Designing a nanobody against Anaplasma ZapA

The target is a protein from Anaplasma, possibly just one domain of it, belonging to the ZapA family of cell division proteins.

Target sequence: MQQVVDVVLRGSTYKIACREGESARLLELAGRLSRRINAAVPGSEKSKASDTLLLLLVGLQLEDKIEDLESQVLSMSEELSVYKARCEHESEVRNSLKELLRYSITKTNELADSVSILNNKE

The binder is a nanobody of 116 residues, numbered sequentially rather than by an antibody scheme.

Starting sequence: QVQLQESGGGLVQAGGSLRLSCAASGNITSSIAMGWYRQAPGKEREFVAGIVDDVELYADSVKGRFTISRDNAKNTVYLQMNSLKPEDTAVYYCAAFRGRGSSSYWGQGTQVTVSS

In silico complex, binder last:
């Protein structure tokens, strides 16, 4: 279900449609946006800059931040890929060593059995 | 942990006014979103008004009649309800919301009854 809420921000009222149950999230986001606008206005909430200009400035700052975060995600993804490859290689090495050990135990047991047989023929 | 206590409900004639209060205790700052919901008998709980920092939200049905405000020194949120209608009859709940994903805290509710 959709609902309409009235958002009061910087003395202006905006009608925003949102899903029922999402009003708390909308309030949080609007609060964060208001804080960004206030931070962009040096020294006073009484700025003479238009709301449109302030929103544009904040929007540009958010786009810049998104680009930075996307770069960080790509860098972290590359690093994770390297670690996953190392873990997979170490697992492969361990499994190969386990198979070699099993083979060596089997051959040692076969030799021990052969020696036991030879000792009993005399 | 956030604890909420509502007060100010009661019986009032249509066209009258009431002021609800919600006192909050615990780790409360002006950055926590707080608000009011209401639930009439047989209906789902619905959003009424909310406040965080200098931002206010109102359900379209109460805009112009209800005003939300906050006193940070007392950690108290108020709902001034004017021009009350029988349709406003409900149990009113105070709520607070912390962060994404998201602990929500609710009061026990206060009854508001508007008679014609």
């Amino acid at each position: 279900m959709q609902q309409v809420v009235d958002v009061v921000l910087r003395g202006s009222t905006y009608k925003i449609a949102c899903r029922e149950g999402e009003s708390a999230r909308l309030l949080e986001l609007a609060g964060r946006l208001s804080r960004r606008i206030n931070a962009a206005v040096p020294g006073s909430e009484k700025s003479k800059a238009s709301d449109t200009l302030l929103l544009l400035l904040v929007g540009l700052q958010l786009e810049d931040k998104i680009e930075d975060l996307e770069s960080q995600v790509l860098s972290m993804s590359e690093e994770l890929s390297v670690y996953k490859a190392r873990c997979e290689h170490e697992s492969e090495v361990r499994n190969s060593l386990k198979e070699l050990l099993r083979y060596s135990i089997t051959k040692t047991n076969e030799l021990a059995d052969s020696v036991s047989i030879l000792n009993n023929k005399e | 942990q956030v604890q909420l206590q509502e007060s100010g409900g009661g019986l009032v004639q249509a066209g009258g006014s009431l002021r609800l209060s919600c006192a909050a205790s615990g780790n409360i700052t002006s950055s926590i979103a707080m608000g009011w919901y209401r639930q009439a008998p047989g209906k789902e709980r619905e959003f009424v008004a909310g406040i965080v920092d200098d931002v206010e939200l109102y359900a379209d049905s109460v805009k112009g009649r209800f005003t939300i405000s906050r006193d940070n020194a007392k950690n108290t949120v108020y709902l001034q309800m004017n021009s009350l209608k029988p349709e406003d009859t409900a149990v009113y709940y105070c709520a607070a919301f912390r962060g994404r994903g998201s602990s929500s805290y609710w009061g026990q509710g206060t009854q508001v009854t508007v008679s014609s």

The site combines strand residues Q3 to V9's neighbourhood, including V5, D6, V7 and V8, with a helical face running from E20 to N38. All structures and binding outcomes here are computed, not measured. Each mutant is made from the best design so far, called the reference, and compared with it.

The binder's L57, in CDR2, rests against target V5, V7, S23, L26 and L27, while its R100, in CDR3, lies near the like charges of target R25 and R32. Is L57Q with R100Q a stronger binder, a weaker one, or unchanged?

Prediction: Much weaker, with no reliable bound arrangement. Polar glutamine probably suits the greasy patch around position 57 poorly, though either replacement could contribute.

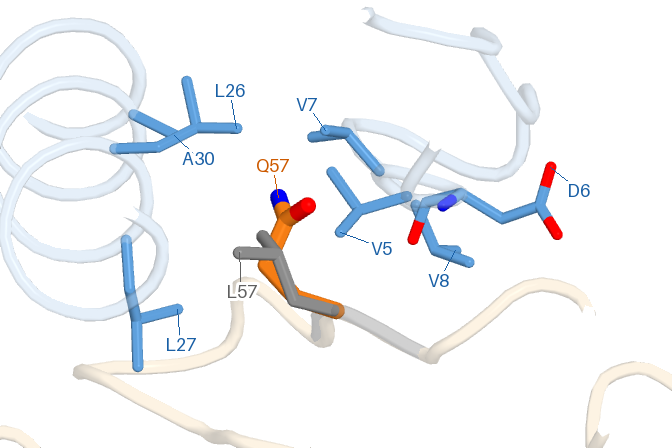
L57Q overlaid on the reference pose near V5, V7, L26 and L27, with the old side chain gray, the new one orange and target residues blue. These views use one predicted model apiece and draw its polar contacts as dashes; the text follows the consensus of the predictions, so the two can differ.

Binder Y58, in CDR2, lies against target V8 and makes a backbone hydrogen bond with D6. Does Y58A improve binding?

Prediction: No, it is a large regression, and the placement becomes uncertain. Alanine can still make backbone bonds, so the missing ring probably matters, by covering V8 or supporting the binder's strand.

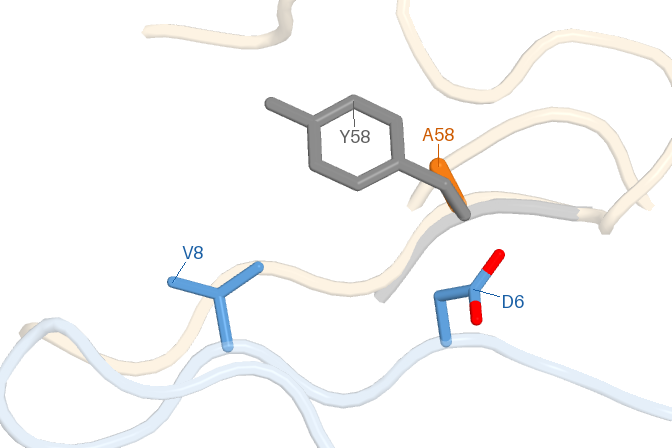
Y58A overlaid on the reference pose beside target D6 and V8.

Binder D54, in CDR2, hydrogen-bonds to target S34, and G99, in CDR3, grazes E28. What is the verdict on D54E with G99S?

Prediction: Neutral; binding is about flat. E54 gives up the hydrogen bond and only brushes V8, S34 and N38, while S99 still grazes E28. The S34 bond seems dispensable.

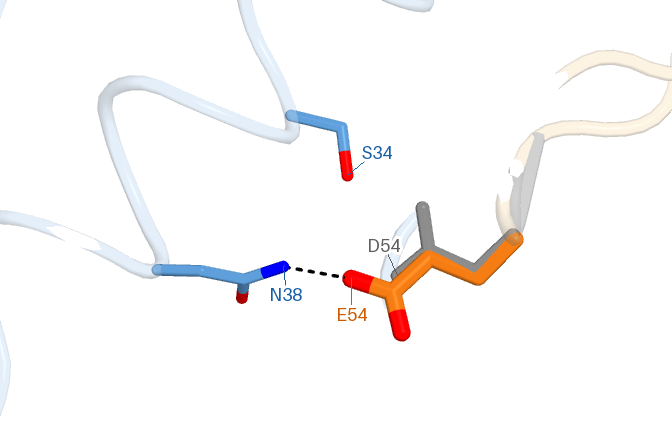
D54E beside target S34 and N38.

Binder S31, in CDR1, just reaches target R35, and L57 occupies its hydrophobic patch. With S31P and L57Y, would the binder hold on more firmly?

Prediction: No, far less firmly, and it finds no convincing position. Tyrosine may crowd the patch or proline may distort CDR1.

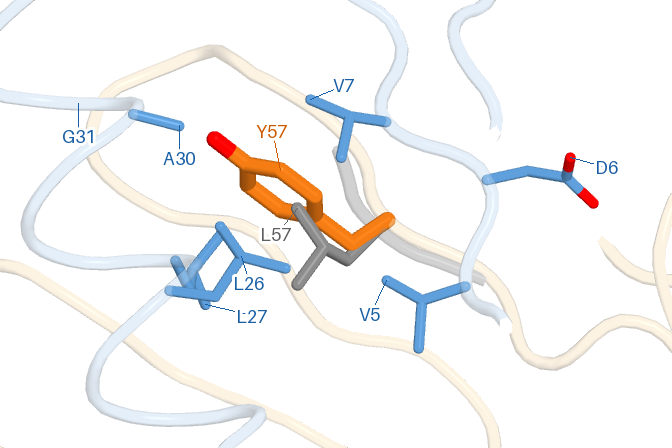
L57Y overlaid on the reference pose near target V5, V7, L26 and L27.

Binder F97, in CDR3, leans on target A24, and L57 sits between the target's strand and helix. Is L57F with F97V stronger, weaker or unchanged?

Prediction: Much weaker, with no trustworthy arrangement. Phenylalanine keeps position 57 hydrophobic, so shape may be the trouble, although shrinking F97 could also cost.

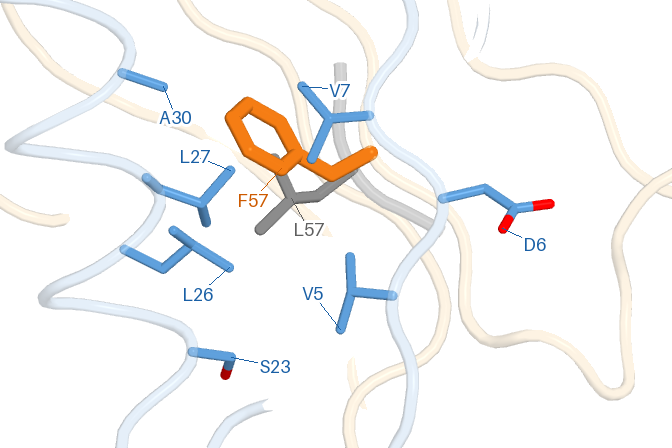
L57F among target V5, V7, S23, L26 and L27.

Binder V55, in CDR2, meets target A30 and G31, close to the patch under L57. Does V55F with L57Y improve binding?

Prediction: No, it is a severe regression, leaving the complex ill defined. Two added rings plausibly hold CDR2 away from the helix, but their effects cannot be separated.

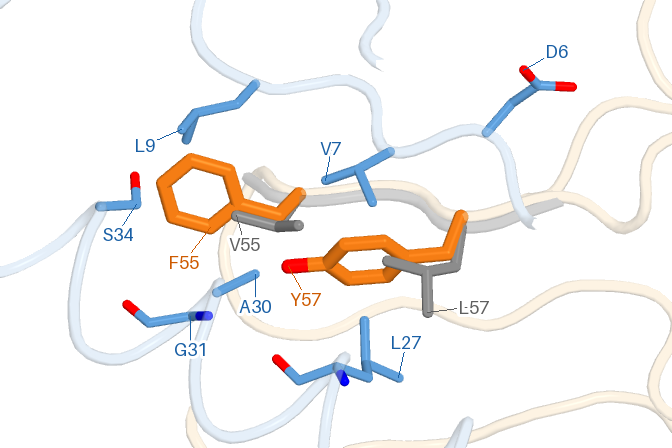
V55F and L57Y overlaid on the reference pose near target V7, L27, A30 and G31.

Binder G50 and I51, in CDR2, both lightly touch target L27. How would you judge G50L with I51L?

Prediction: Strongly unfavourable; binding drops, and no dependable placement emerges. There may be no room for a side chain at 50, or the pair may disturb the loop's base.

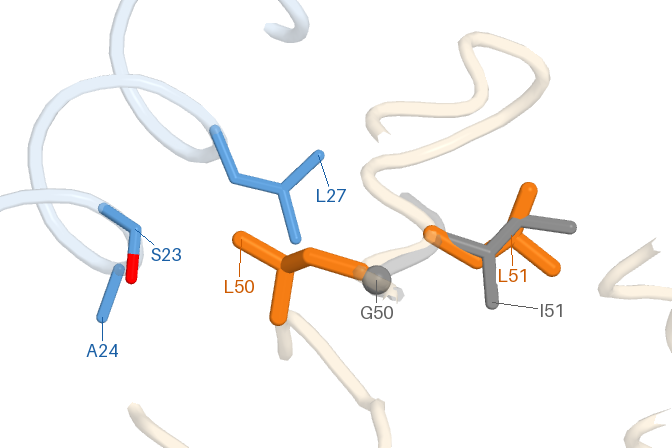
G50L and I51L overlaid on the reference pose near target S23, A24 and L27.

Binder F97 rests on target A24. Would F97Y give a firmer hold?

Prediction: No, about as firm as before. Tyrosine keeps A24 and also reaches E28, but binder Y37 loses its hydrogen bond to target S23. The changes may offset each other, and the reference stays.

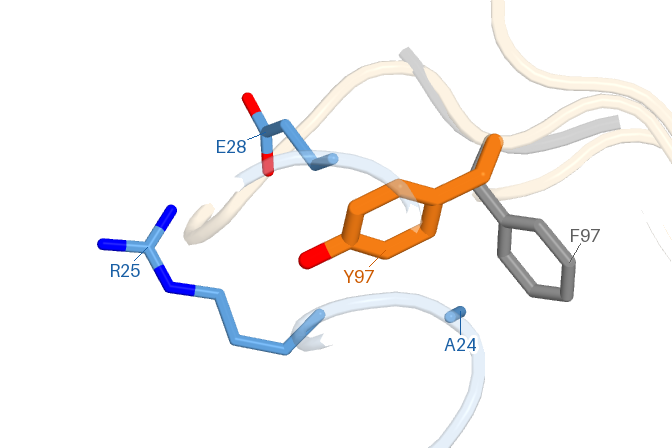
F97Y beside target A24, R25 and E28.

Binder E56, in CDR2, touches target V8 and pairs with its backbone, while R100 faces the positive R25 and R32. Is E56F with R100E stronger, weaker or unchanged?

Prediction: Stronger, and this mutant becomes the reference. F56 keeps the backbone bond and offers V8 a hydrophobic ring. E100 forms a salt bridge with R25, turning repulsion into attraction. Either or both could account for the gain.

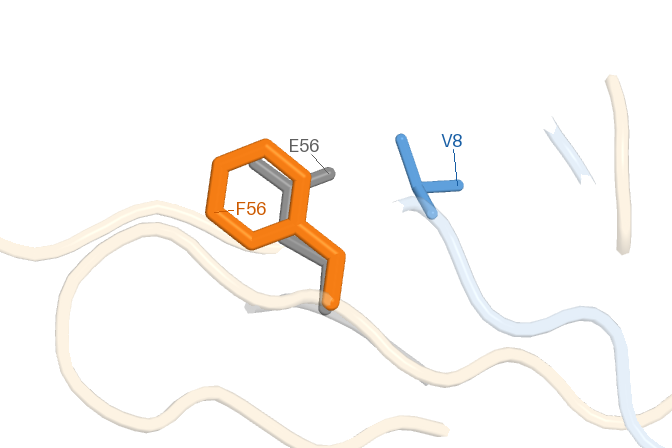
E56F beside target V8.

In the new reference, binder L57 contacts target V7, L26 and L27, and E100 pairs with R25. Does L57I with E100A improve binding?

Prediction: No, it is a regression. I57 keeps those neighbours and adds V5, while A100 loses the salt bridge and merely skims R25, E28 and R32. The lost charge is a tempting explanation, but this mutant does not isolate it.

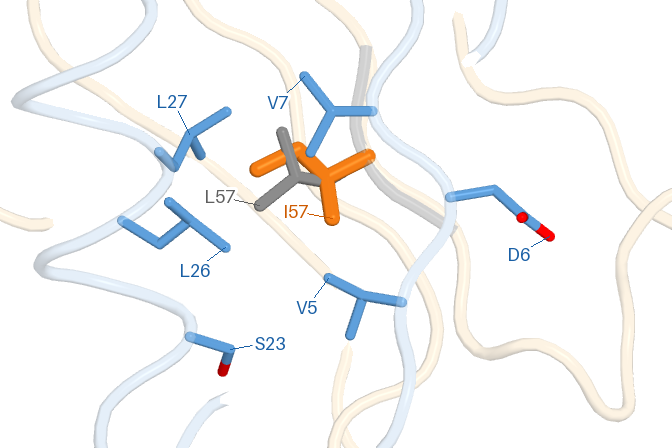
L57I among target V5, V7, L26 and L27.

Binder D53, in CDR2, forms a salt bridge with target R35. What verdict does D53Y earn?

Prediction: Very unfavourable; binding falls sharply, and the model cannot place the binder with assurance. Losing the acid opposite R35 is a likely cause, perhaps compounded by tyrosine's bulk.

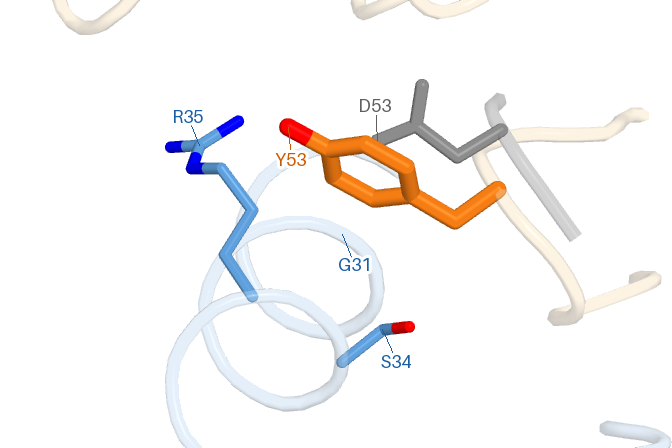
D53Y near target G31, S34 and R35.

In CDR2, binder V52 sits against target L27 and V55 against A30. Would V52I with V55W grip more firmly?

Prediction: No, much less firmly, with no settled arrangement. Both add bulk where the loop hugs the helix. Tryptophan, the greater enlargement, is the likelier culprit, though it is not tested alone.

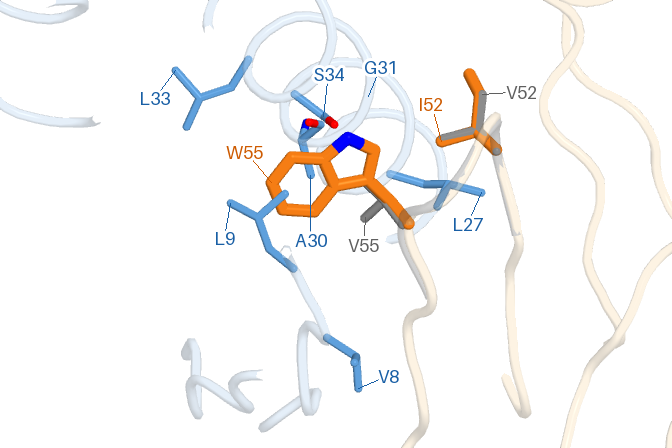
V52I and V55W overlaid on the reference pose near target L27, A30, G31 and S34.

Binder L57 nestles against target V7, L26 and L27. Is L57I on its own stronger, weaker or unchanged?

Prediction: Weaker. Isoleucine keeps these contacts and adds V5, so contacts alone do not explain the loss; its branching next to the backbone may fit less well. L57I could therefore account for the earlier decline alongside E100A, leaving the worth of E100's salt bridge open.

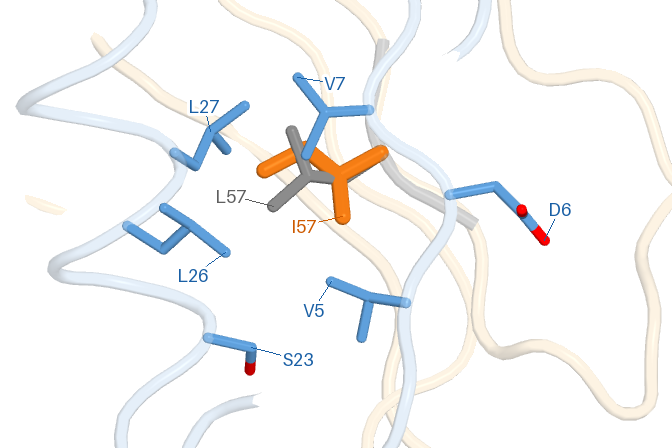
L57I near target V5, V7, S23, L26 and L27.

Binder V52 touches target L27. Is V52S an improvement?

Prediction: No; binding is neither better nor worse. Serine still meets L27, while binder D53 lies closer against R35 and D54 loses its bond to S34. Position 52 apparently need not be hydrophobic.

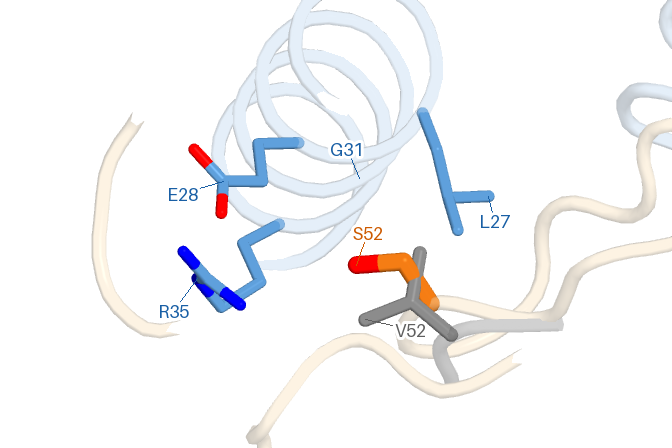
V52S near target L27, E28, G31 and R35.

Binder D54 hydrogen-bonds to target S34. What is the verdict on D54E alone?

Prediction: Neutral; binding hardly moves. The longer acid again loses the bond, making only glancing contact with V8 and N38, which supports a minor role for that bond.

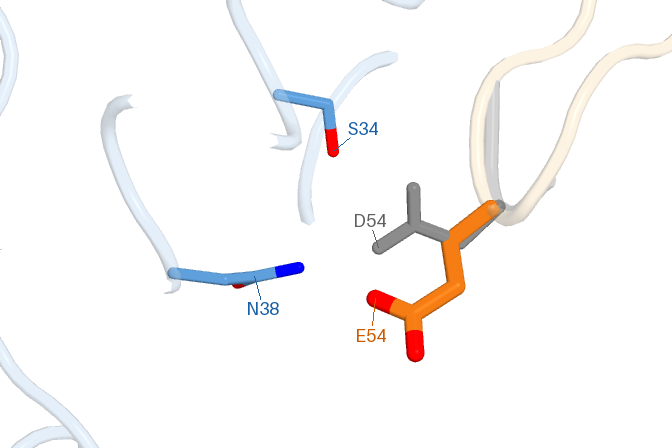
D54E next to target S34 and N38.

Binder A59, in CDR2, makes only faint contact with target V4. Would A59R hold the target more firmly?

Prediction: Yes, more firmly, and this mutant becomes the reference. Arginine lies along Q3, hydrogen-bonds to it and forms a salt bridge with E20. Binder F47 also gains a backbone hydrogen bond to E20. The long, positive side chain probably helps by reaching polar partners that alanine cannot.

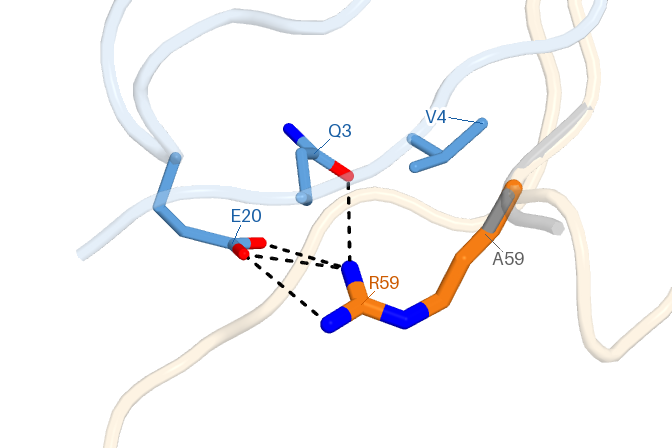
A59R with target Q3, V4 and E20.

Binder L57 now contacts target V5, V7, L26 and L27, and F97 rests on A24. Is L57G with F97Y stronger, weaker or unchanged?

Prediction: Weaker. G57 only skims the patch, Y97 just grazes E28, and binder A33 loses contact with L27. Since F97Y is neutral in the starting design, the space left by removing leucine is the more likely cause.

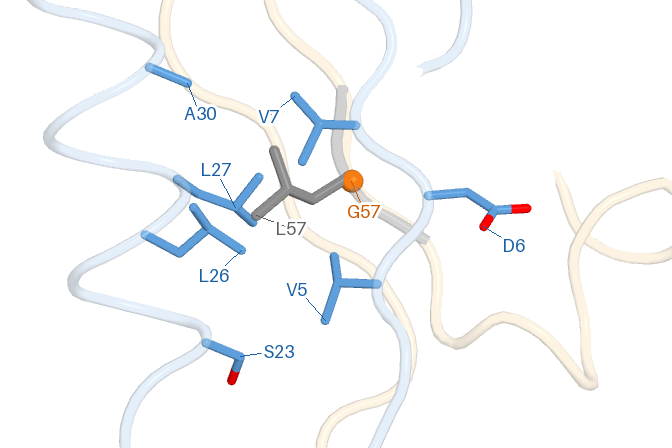
L57G near target V5, V7, L26 and L27.

The best design carries E56F, A59R and R100E. It is predicted to bind far better than the start, with moderate confidence in its modelled interface.

Final sequence: QVQLQESGGGLVQAGGSLRLSCAASGNITSSIAMGWYRQAPGKEREFVAGIVDDVFLYRDSVKGRFTISRDNAKNTVYLQMNSLKPEDTAVYYCAAFRGEGSSSYWGQGTQVTVSS

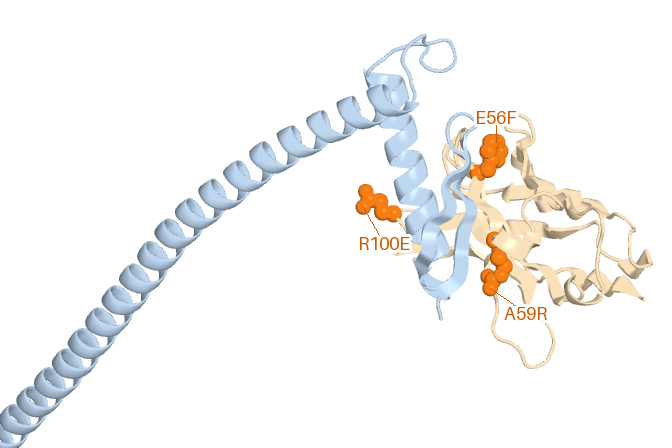
The final complex, with the target pale blue, the binder pale orange and side chains that differ from the start as orange spheres.

What does this target want from a binder? The predictions favour a CDR2 that runs along the target's strand, with backbone bonds from binder 56 to V8, 58 to D6 and the adjoining 60 to V4. They favour leucine at 57, facing target V5, V7, L26 and L27, and tyrosine at 58 over V8. Phenylalanine at 56 also covers V8, though its benefit is seen only together with R100E.

Around that core, the predictions favour complementary charges: aspartate at binder 53 for target R35, arginine at 59 for E20 and Q3, and possibly glutamate at 100, which pairs with R32 in the final model. V52S, D54E and F97Y are tolerated without gain. The changes to avoid are replacing L57, stripping the ring from Y58 and putting tyrosine at 53. Added bulk at 50 or 55 also looks risky, although it is tested only in combination.